A binder at this site has to satisfy a mixed surface, where tyrosine rings lie among acidic and basic side chains and backbone groups are open to hydrogen bonding. The target is the protein annotated as KWG Leptospira, from Roseburia faecis, or possibly one domain of it. All structures here are predicted, and effects on binding are computed from them rather than measured.

Target sequence: MVIKAKYDDAYSFSDGLAKVRHGNKVQYINQAGKVKISKKIKNDDSDYMDFSEGLASFYQKNKFGYIDKKGKTAFILNASVTYADDFYEGMSIVYDKKGKIGYINNKGKIVIQPKYTDASIFQEGLAYVKVKNKYGFINKKGKTVVKPVYDRVSMFCNGLAYVEKNGKAFYIDKTGKKAIVLP

Starting nanobody: QVQLQESGGGLVQAGGSLRLSCAASGNLSNVNMMGWYRQAPGKERELVAGIFILGATQYADSVKGRFTISRDNAKNTVYLQMNSLKPEDTAVYYCAVRLRAAYVDFSDHDYWGQGTQVTVSS

Structure prediction before any mutation:
């Protein structure tokens, strides 16, 4: 069997499509290898990411935007956004020109203004955020659920997050209360 | 695992130029940003410049117009061209790699180089 690379670059399938590069094009193929979306790119001012939750981020003409699975532009972000990532639980991380982190919804609206120096994706409805060198957790409306008092945290998984404070480590529940991890 | 190697630091007179290099190796498939931070004695480490995976750049206000970040994807190397250097730019300069948020389990998980000294004499 002869295995030849048809594409310059190929990526894993995500949301039913895989991104591939072919010359000056970024293409998205389905699992049968059929091209569903084809976009021309320039090396110096445009690129596209994988699909997540029906949208793929791109950078073009000094702006970030997203395309839908038909290849149509869903929305364009303001030029103040210097990076926009994949969607998780209907939210995507964005950076501003100062490197601060906020979040947009799947309509491209900034729903949590960039102000954090570190932040996670949303998982189980919460994201950790860094404020004044400490970590806390916010909900999808940007409301503080766990005040930023921790030195190190994990994301929530199965209702619990690992946290460290002053050399001590334990788990908290989604209300911020210390939890007993049962054997 | 990402490994970072900086080079290009040294002693230079005010008004001079230096070019820092950072060669990255290891698993680079999930990189969000590569960048340069600096730390002067008695001060906190601060971002100097960053370049995101899709090509957008950001700069600290104190270096805008004087410093330029660039990337050579074939060599997995990031450069910092530092022009019009001032004594205030004296610091240890660190190359850093930040992974995309979906690919980290715990907060504050960046990769760092060992640093390279830049000294600007008056």

Numbering runs sequentially along each chain and follows no antibody scheme. At the start, the binder's Asn32 in CDR1 and Phe52 in CDR2 meet target Tyr83 and Tyr95, while its Leu54 and Ala56 rest against target Tyr59 and Phe64. CDR3 stretches from target Asp85 and Asp86 across to the strand carrying Arg152 and Val153. Each candidate is built from, and compared with, the best design so far, called the reference.

The first candidate carries S107G in CDR3 and is predicted to perform on a par with the starting design. The binder's Ser107 lies against target Tyr128 and Tyr135 and hydrogen bonds to the Val153 backbone. Glycine gives up the side-chain contacts but keeps main-chain bonds to Tyr128 and Val153, which suggests that the backbone does much of the work here. The reference is unchanged.

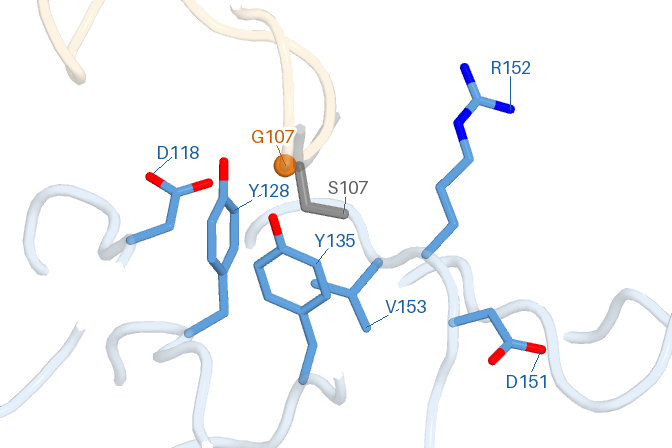
S107G near target Tyr128, Tyr135 and Val153, with the old side chain gray, the new one orange and target residues blue. These views use one predicted model apiece and draw its polar contacts as dashes; only those that persist from model to model count as bonds in the text.

For D105Y/H109R, both in CDR3, the computed result is a gain in binding over the reference. The binder's Asp105 only grazes the target, and His109 has no lasting partner. Tyr105 now lies against target Ser154, Met155 and Cys157 and pairs its backbone with that of Met155. Arg109 forms a salt bridge with target Asp118 and a hydrogen bond to the Ala119 backbone. A broad ring and a long cation plausibly reach what the old residues could not, though this comparison cannot divide the credit. Both are carried forward.

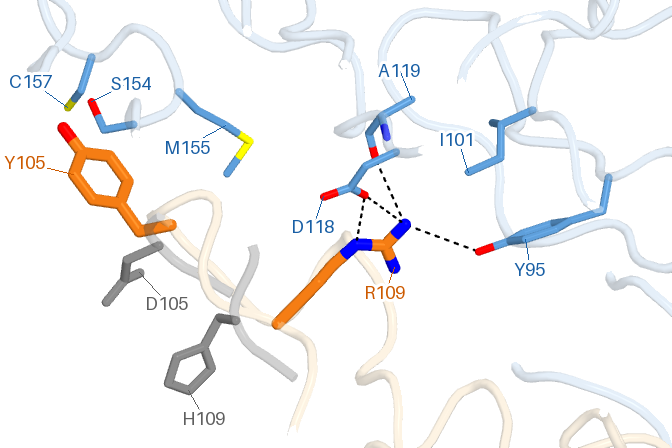
D105Y/H109R with target Asp118, Ala119, Ser154, Met155 and Cys157.

With A101I, the modelled complex weakens sharply. Either side chain at this CDR3 position touches target Ser120, so the extra bulk finds no new partner. Meanwhile the binder's Ala102 leaves target Ile121, and its Asn32 and Arg109 lose hydrogen bonds to target Tyr95 and Ala119, respectively. The branched side chain probably lifts a closely fitted loop, and alanine stays.

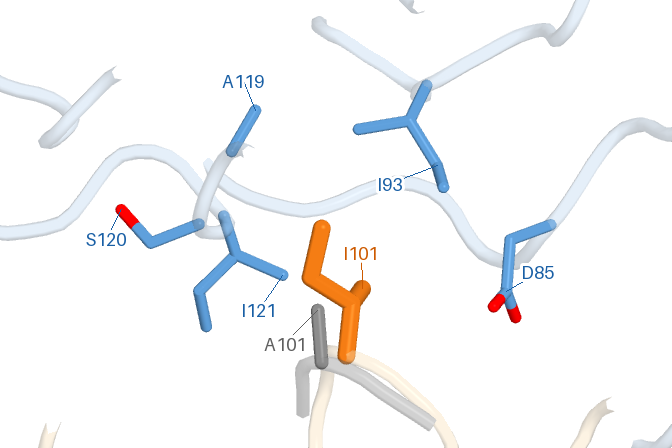
A101I beside target Ala119, Ser120 and Ile121.

Back at binder position 107, S107W lowers predicted binding by a wide margin. Tryptophan keeps the backbone pairing with target Val153 but leaves Tyr128 and Tyr135 for Arg152 and Tyr162, and the binder's Phe106 loses its own contact with Arg152. Since glycine is tolerated, the likely trouble is a ring too large for the serine's place that competes with its neighbour. It is not kept.

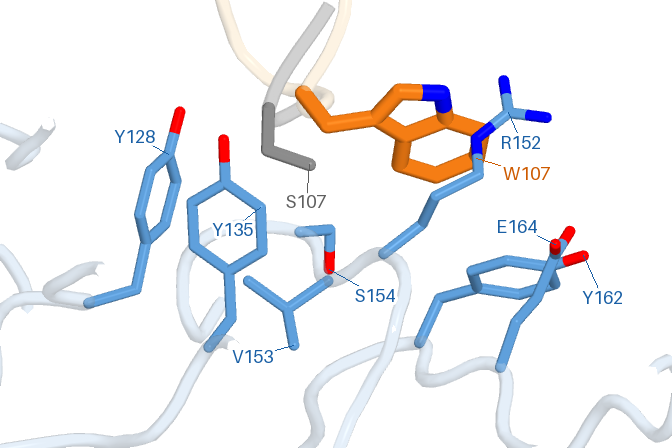
S107W among target Tyr128, Tyr135, Arg152 and Tyr162.

Against the target, the R100M form is expected to perform about as well as the reference. In CDR3, Arg100 makes salt bridges with target Asp85 and Asp86, whereas methionine merely brushes Met49. Those charge pairs seem to bring little net benefit, perhaps because forming them costs favourable interactions with water. The reference retains arginine.

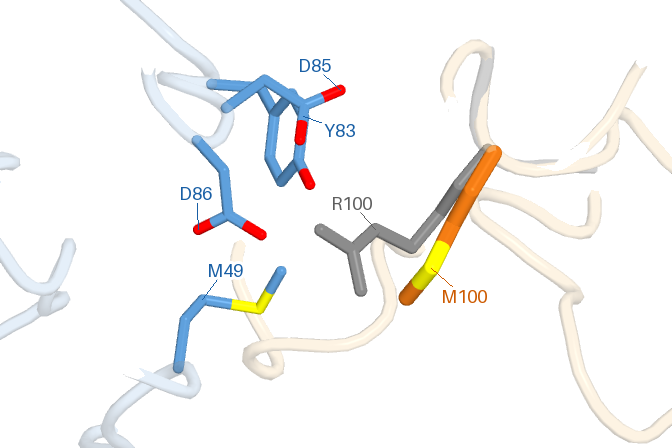
R100M with target Met49, Asp85 and Asp86.

For the Y105F variant, the prediction is parity with the reference. Phenylalanine preserves this CDR3 residue's contacts with target Ser154, Met155 and Cys157, including the backbone pairing. The hydroxyl therefore looks dispensable as long as the ring remains. Tyrosine stays in place.

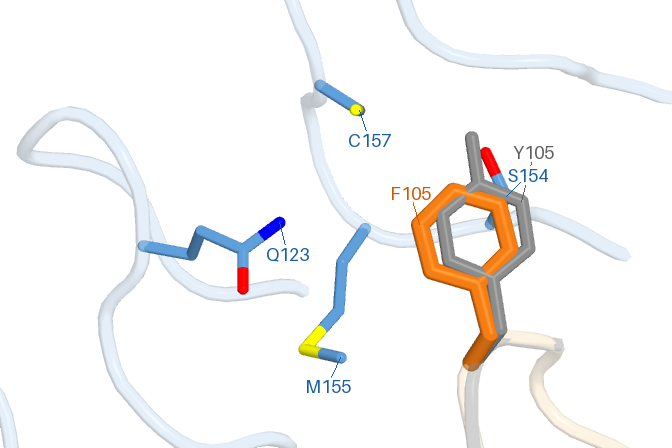
Y105F beside target Ser154, Met155 and Cys157.

Owing to S107T/R109N, the complex is predicted to weaken. The binder's Thr107 keeps most of the serine's contacts, though its backbone no longer bonds to target Tyr135. Asn109, shorter and neutral, loses the arginine's hold on target Asp118 and Ala119. The missing salt bridge is an appealing explanation, but either substitution could contribute, and neither is adopted.

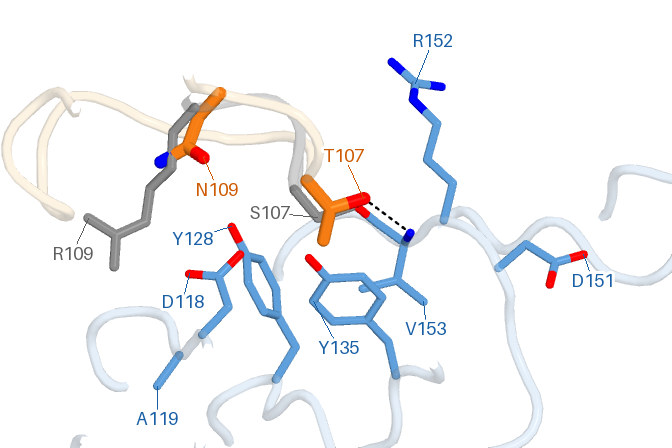
S107T/R109N with target Asp118, Ala119, Tyr135 and Val153.

Spanning CDR1 and CDR3, N32Y/D108K lowers computed binding. The binder's Tyr32 touches target Tyr83 and Tyr95 without the hydrogen bonds that asparagine makes to them, and its Phe52 and Arg98 lose contacts with Tyr95. In the reference, binder Asp108 pairs with target Arg152; lysine brings a like charge and finds no stable contact. Both substitutions remove polar interactions, so the cost cannot be assigned to one. The pair is dropped.

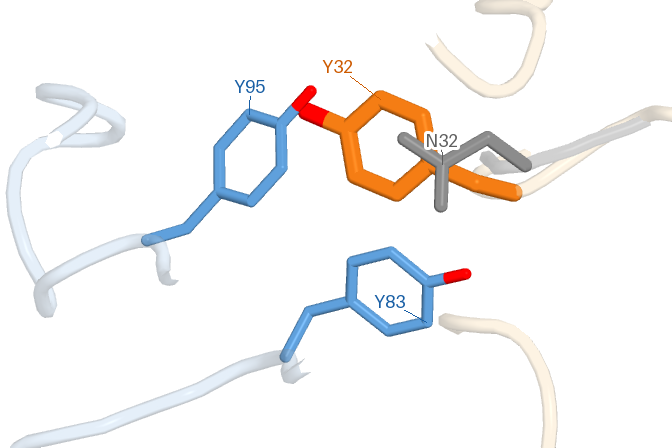
N32Y beside target Tyr83 and Tyr95.

The Y59F/S107T form is predicted to perform worse than the reference. The binder's Tyr59, in CDR2, only skims target Lys97, and phenylalanine loses even that. Binder Thr107 again adds contact with target Val153 while lacking the bond to Tyr135. Threonine's presence in both this candidate and S107T/R109N hints that branching is unwelcome there, but it has not been tested alone. The reference stands.

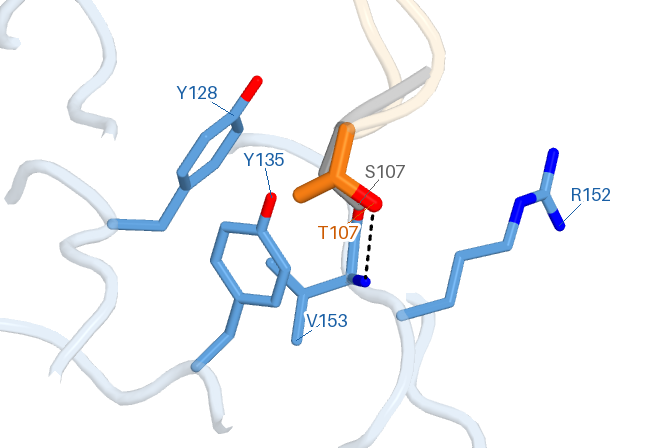
S107T among target Tyr128, Tyr135, Arg152 and Val153.

When binding is modelled for N32P, the result is a loss relative to the reference. Proline in CDR1 still touches target Tyr83 but cannot reproduce the amide's hydrogen bonds to Tyr83 and Tyr95, and the binder's Ile53 also slips off Tyr83. This supports a role for the polar side chain, although proline's constraint on the backbone may matter too. Asparagine is retained.

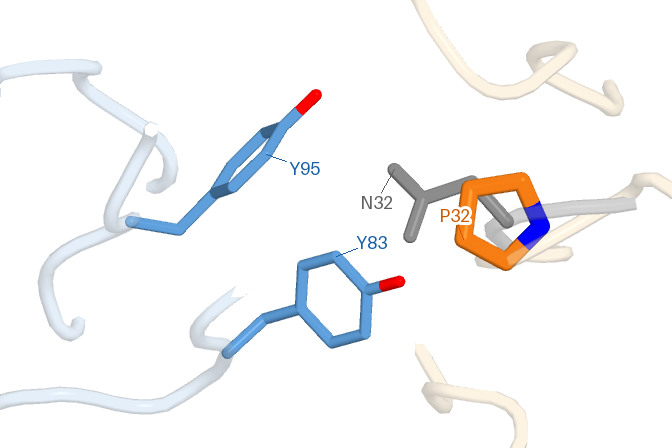
N32P with target Tyr83 and Tyr95.

With Q58L in CDR2, the predicted complex strengthens. Glutamine hydrogen bonds to the backbone of target Asp96 and Lys97, while leucine makes only glancing contact with those residues, Thr82 and Gly99. Elsewhere the binder's Ser107 gains contact with target Val153, but that also happens in candidates that bring no improvement. The contacts do not explain this gain. Leu58 joins the reference.

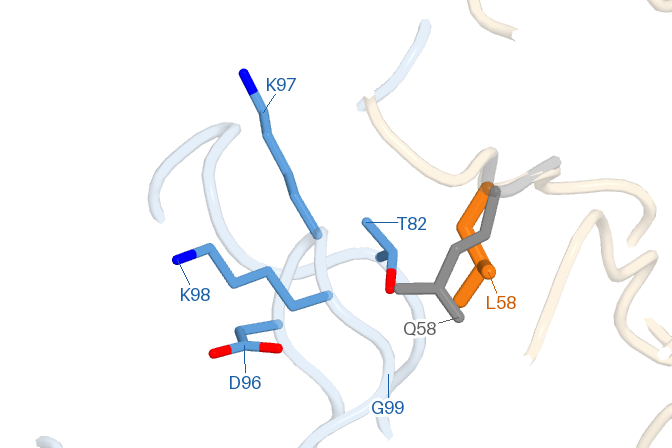
Q58L near target Thr82, Asp96, Lys97 and Gly99.

In CDR3, R98G lowers expected binding severely. The arginine links target Tyr95 and the Thr117 backbone through hydrogen bonds, and glycine reaches neither. The binder's Asn32, Phe106 and Arg109 lose hydrogen bonds as well, to target Tyr83, Tyr128 and Ala119, respectively. Such scattered losses suggest that Arg98 helps seat the wider interface, and glycine's flexibility may add to the damage. Arginine stays.

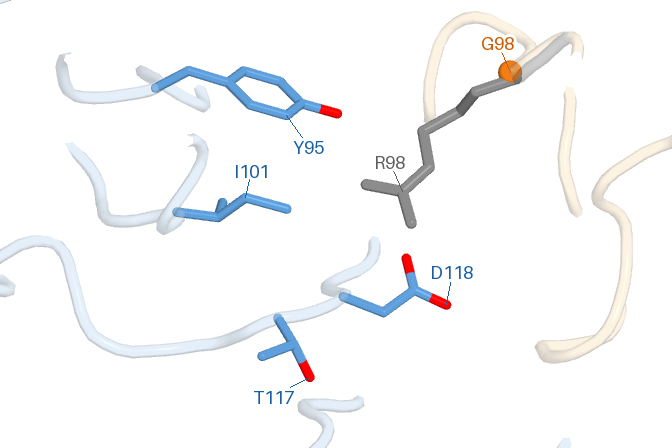
R98G with target Tyr95, Thr117 and Asp118.

Against the target, the R109Y form performs worse than the reference in the prediction. Tyrosine at this CDR3 position forfeits the salt bridge to target Asp118 and the bond to the Ala119 backbone, and settles on nothing else. As a lone substitution, it gives more direct evidence that Arg109 matters, probably through charge and reach together. It is discarded.

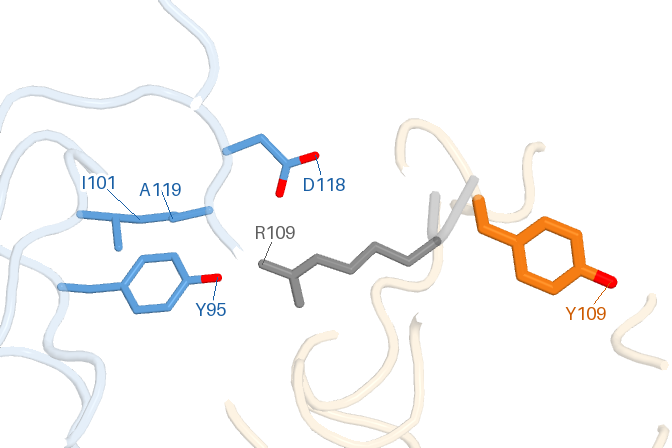
R109Y beside target Asp118 and Ala119.

For A56S in CDR2, the computed outcome is a gain over the reference. Serine keeps the alanine's contact with target Tyr59 and Phe64 and adds a hydrogen bond to the Thr82 backbone. The hydroxyl appears small enough to reach a polar partner without disturbing the fit against the rings. Ser56 is carried forward.

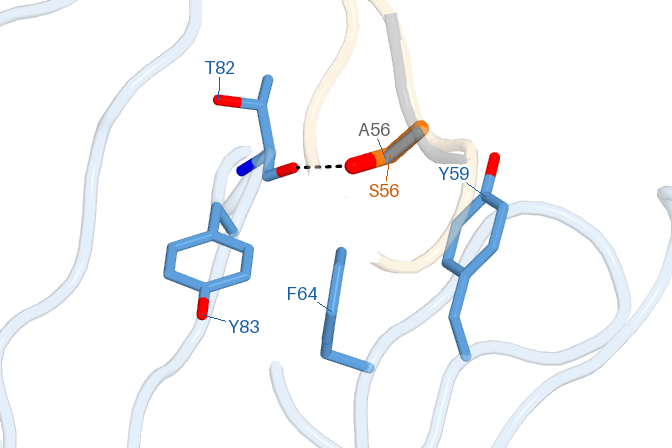
A56S among target Tyr59, Phe64 and Thr82.

Owing to L58F/D108Y, the modelled complex weakens greatly. The binder's Phe58 settles against target Gly99, while its Tyr108 still touches target Arg152 but cannot form the aspartate's salt bridge. Binder Leu54 also loses contact with target Tyr48. Crowding in CDR2, the lost charge pair in CDR3, or both could be responsible. Neither substitution is kept.

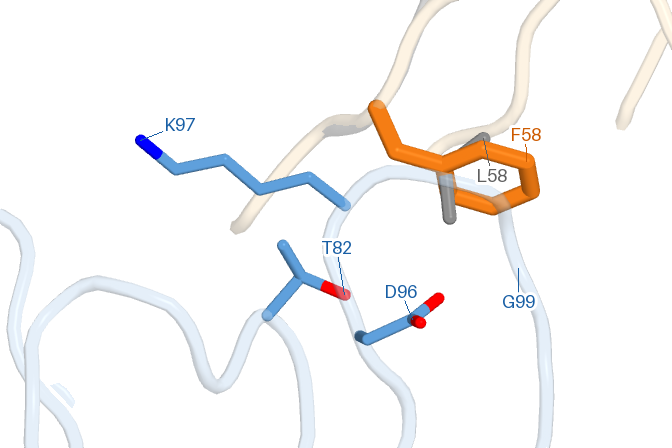
L58F near target Thr82, Asp96, Lys97 and Gly99.

The best design overall is A56S/Q58L/D105Y/H109R. It is predicted to bind far better than the starting nanobody, and its interface is modelled with confidence.

Final sequence: QVQLQESGGGLVQAGGSLRLSCAASGNLSNVNMMGWYRQAPGKERELVAGIFILGSTLYADSVKGRFTISRDNAKNTVYLQMNSLKPEDTAVYYCAVRLRAAYVYFSDRDYWGQGTQVTVSS

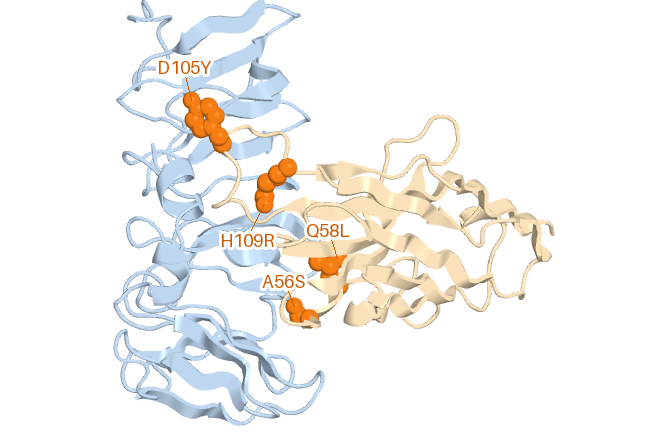
The whole final complex, with the target pale blue, the binder pale orange and the side chains that differ from the start as orange spheres.

The predictions favor a binder whose CDR3 holds the target through Arg98, at target Tyr95 and Thr117, and Arg109, at target Asp118 and Ala119. Between them, the loop pairs its backbone with target Val153 and Met155, and either tyrosine or phenylalanine serves at binder position 105. In the other loops, the preferred residues are Asn32 for hydrogen bonds to target Tyr83 and Tyr95, Ser56 for the target's Thr82 backbone, and Leu58 for reasons that remain unclear. The binder's Phe52, Ile53, Leu54, Ala102 and Phe106 supply nonpolar contact, though none has been varied.

The models argue against bulk at binder positions 101 and 107, where alanine and serine fit, respectively, and against removing Arg98 or Arg109. Asp108 seems worth keeping opposite target Arg152, with the caveat that its replacements all come in paired substitutions. Binder Arg100 tolerates methionine, so a visible salt bridge is not in itself evidence of a contribution to predicted binding.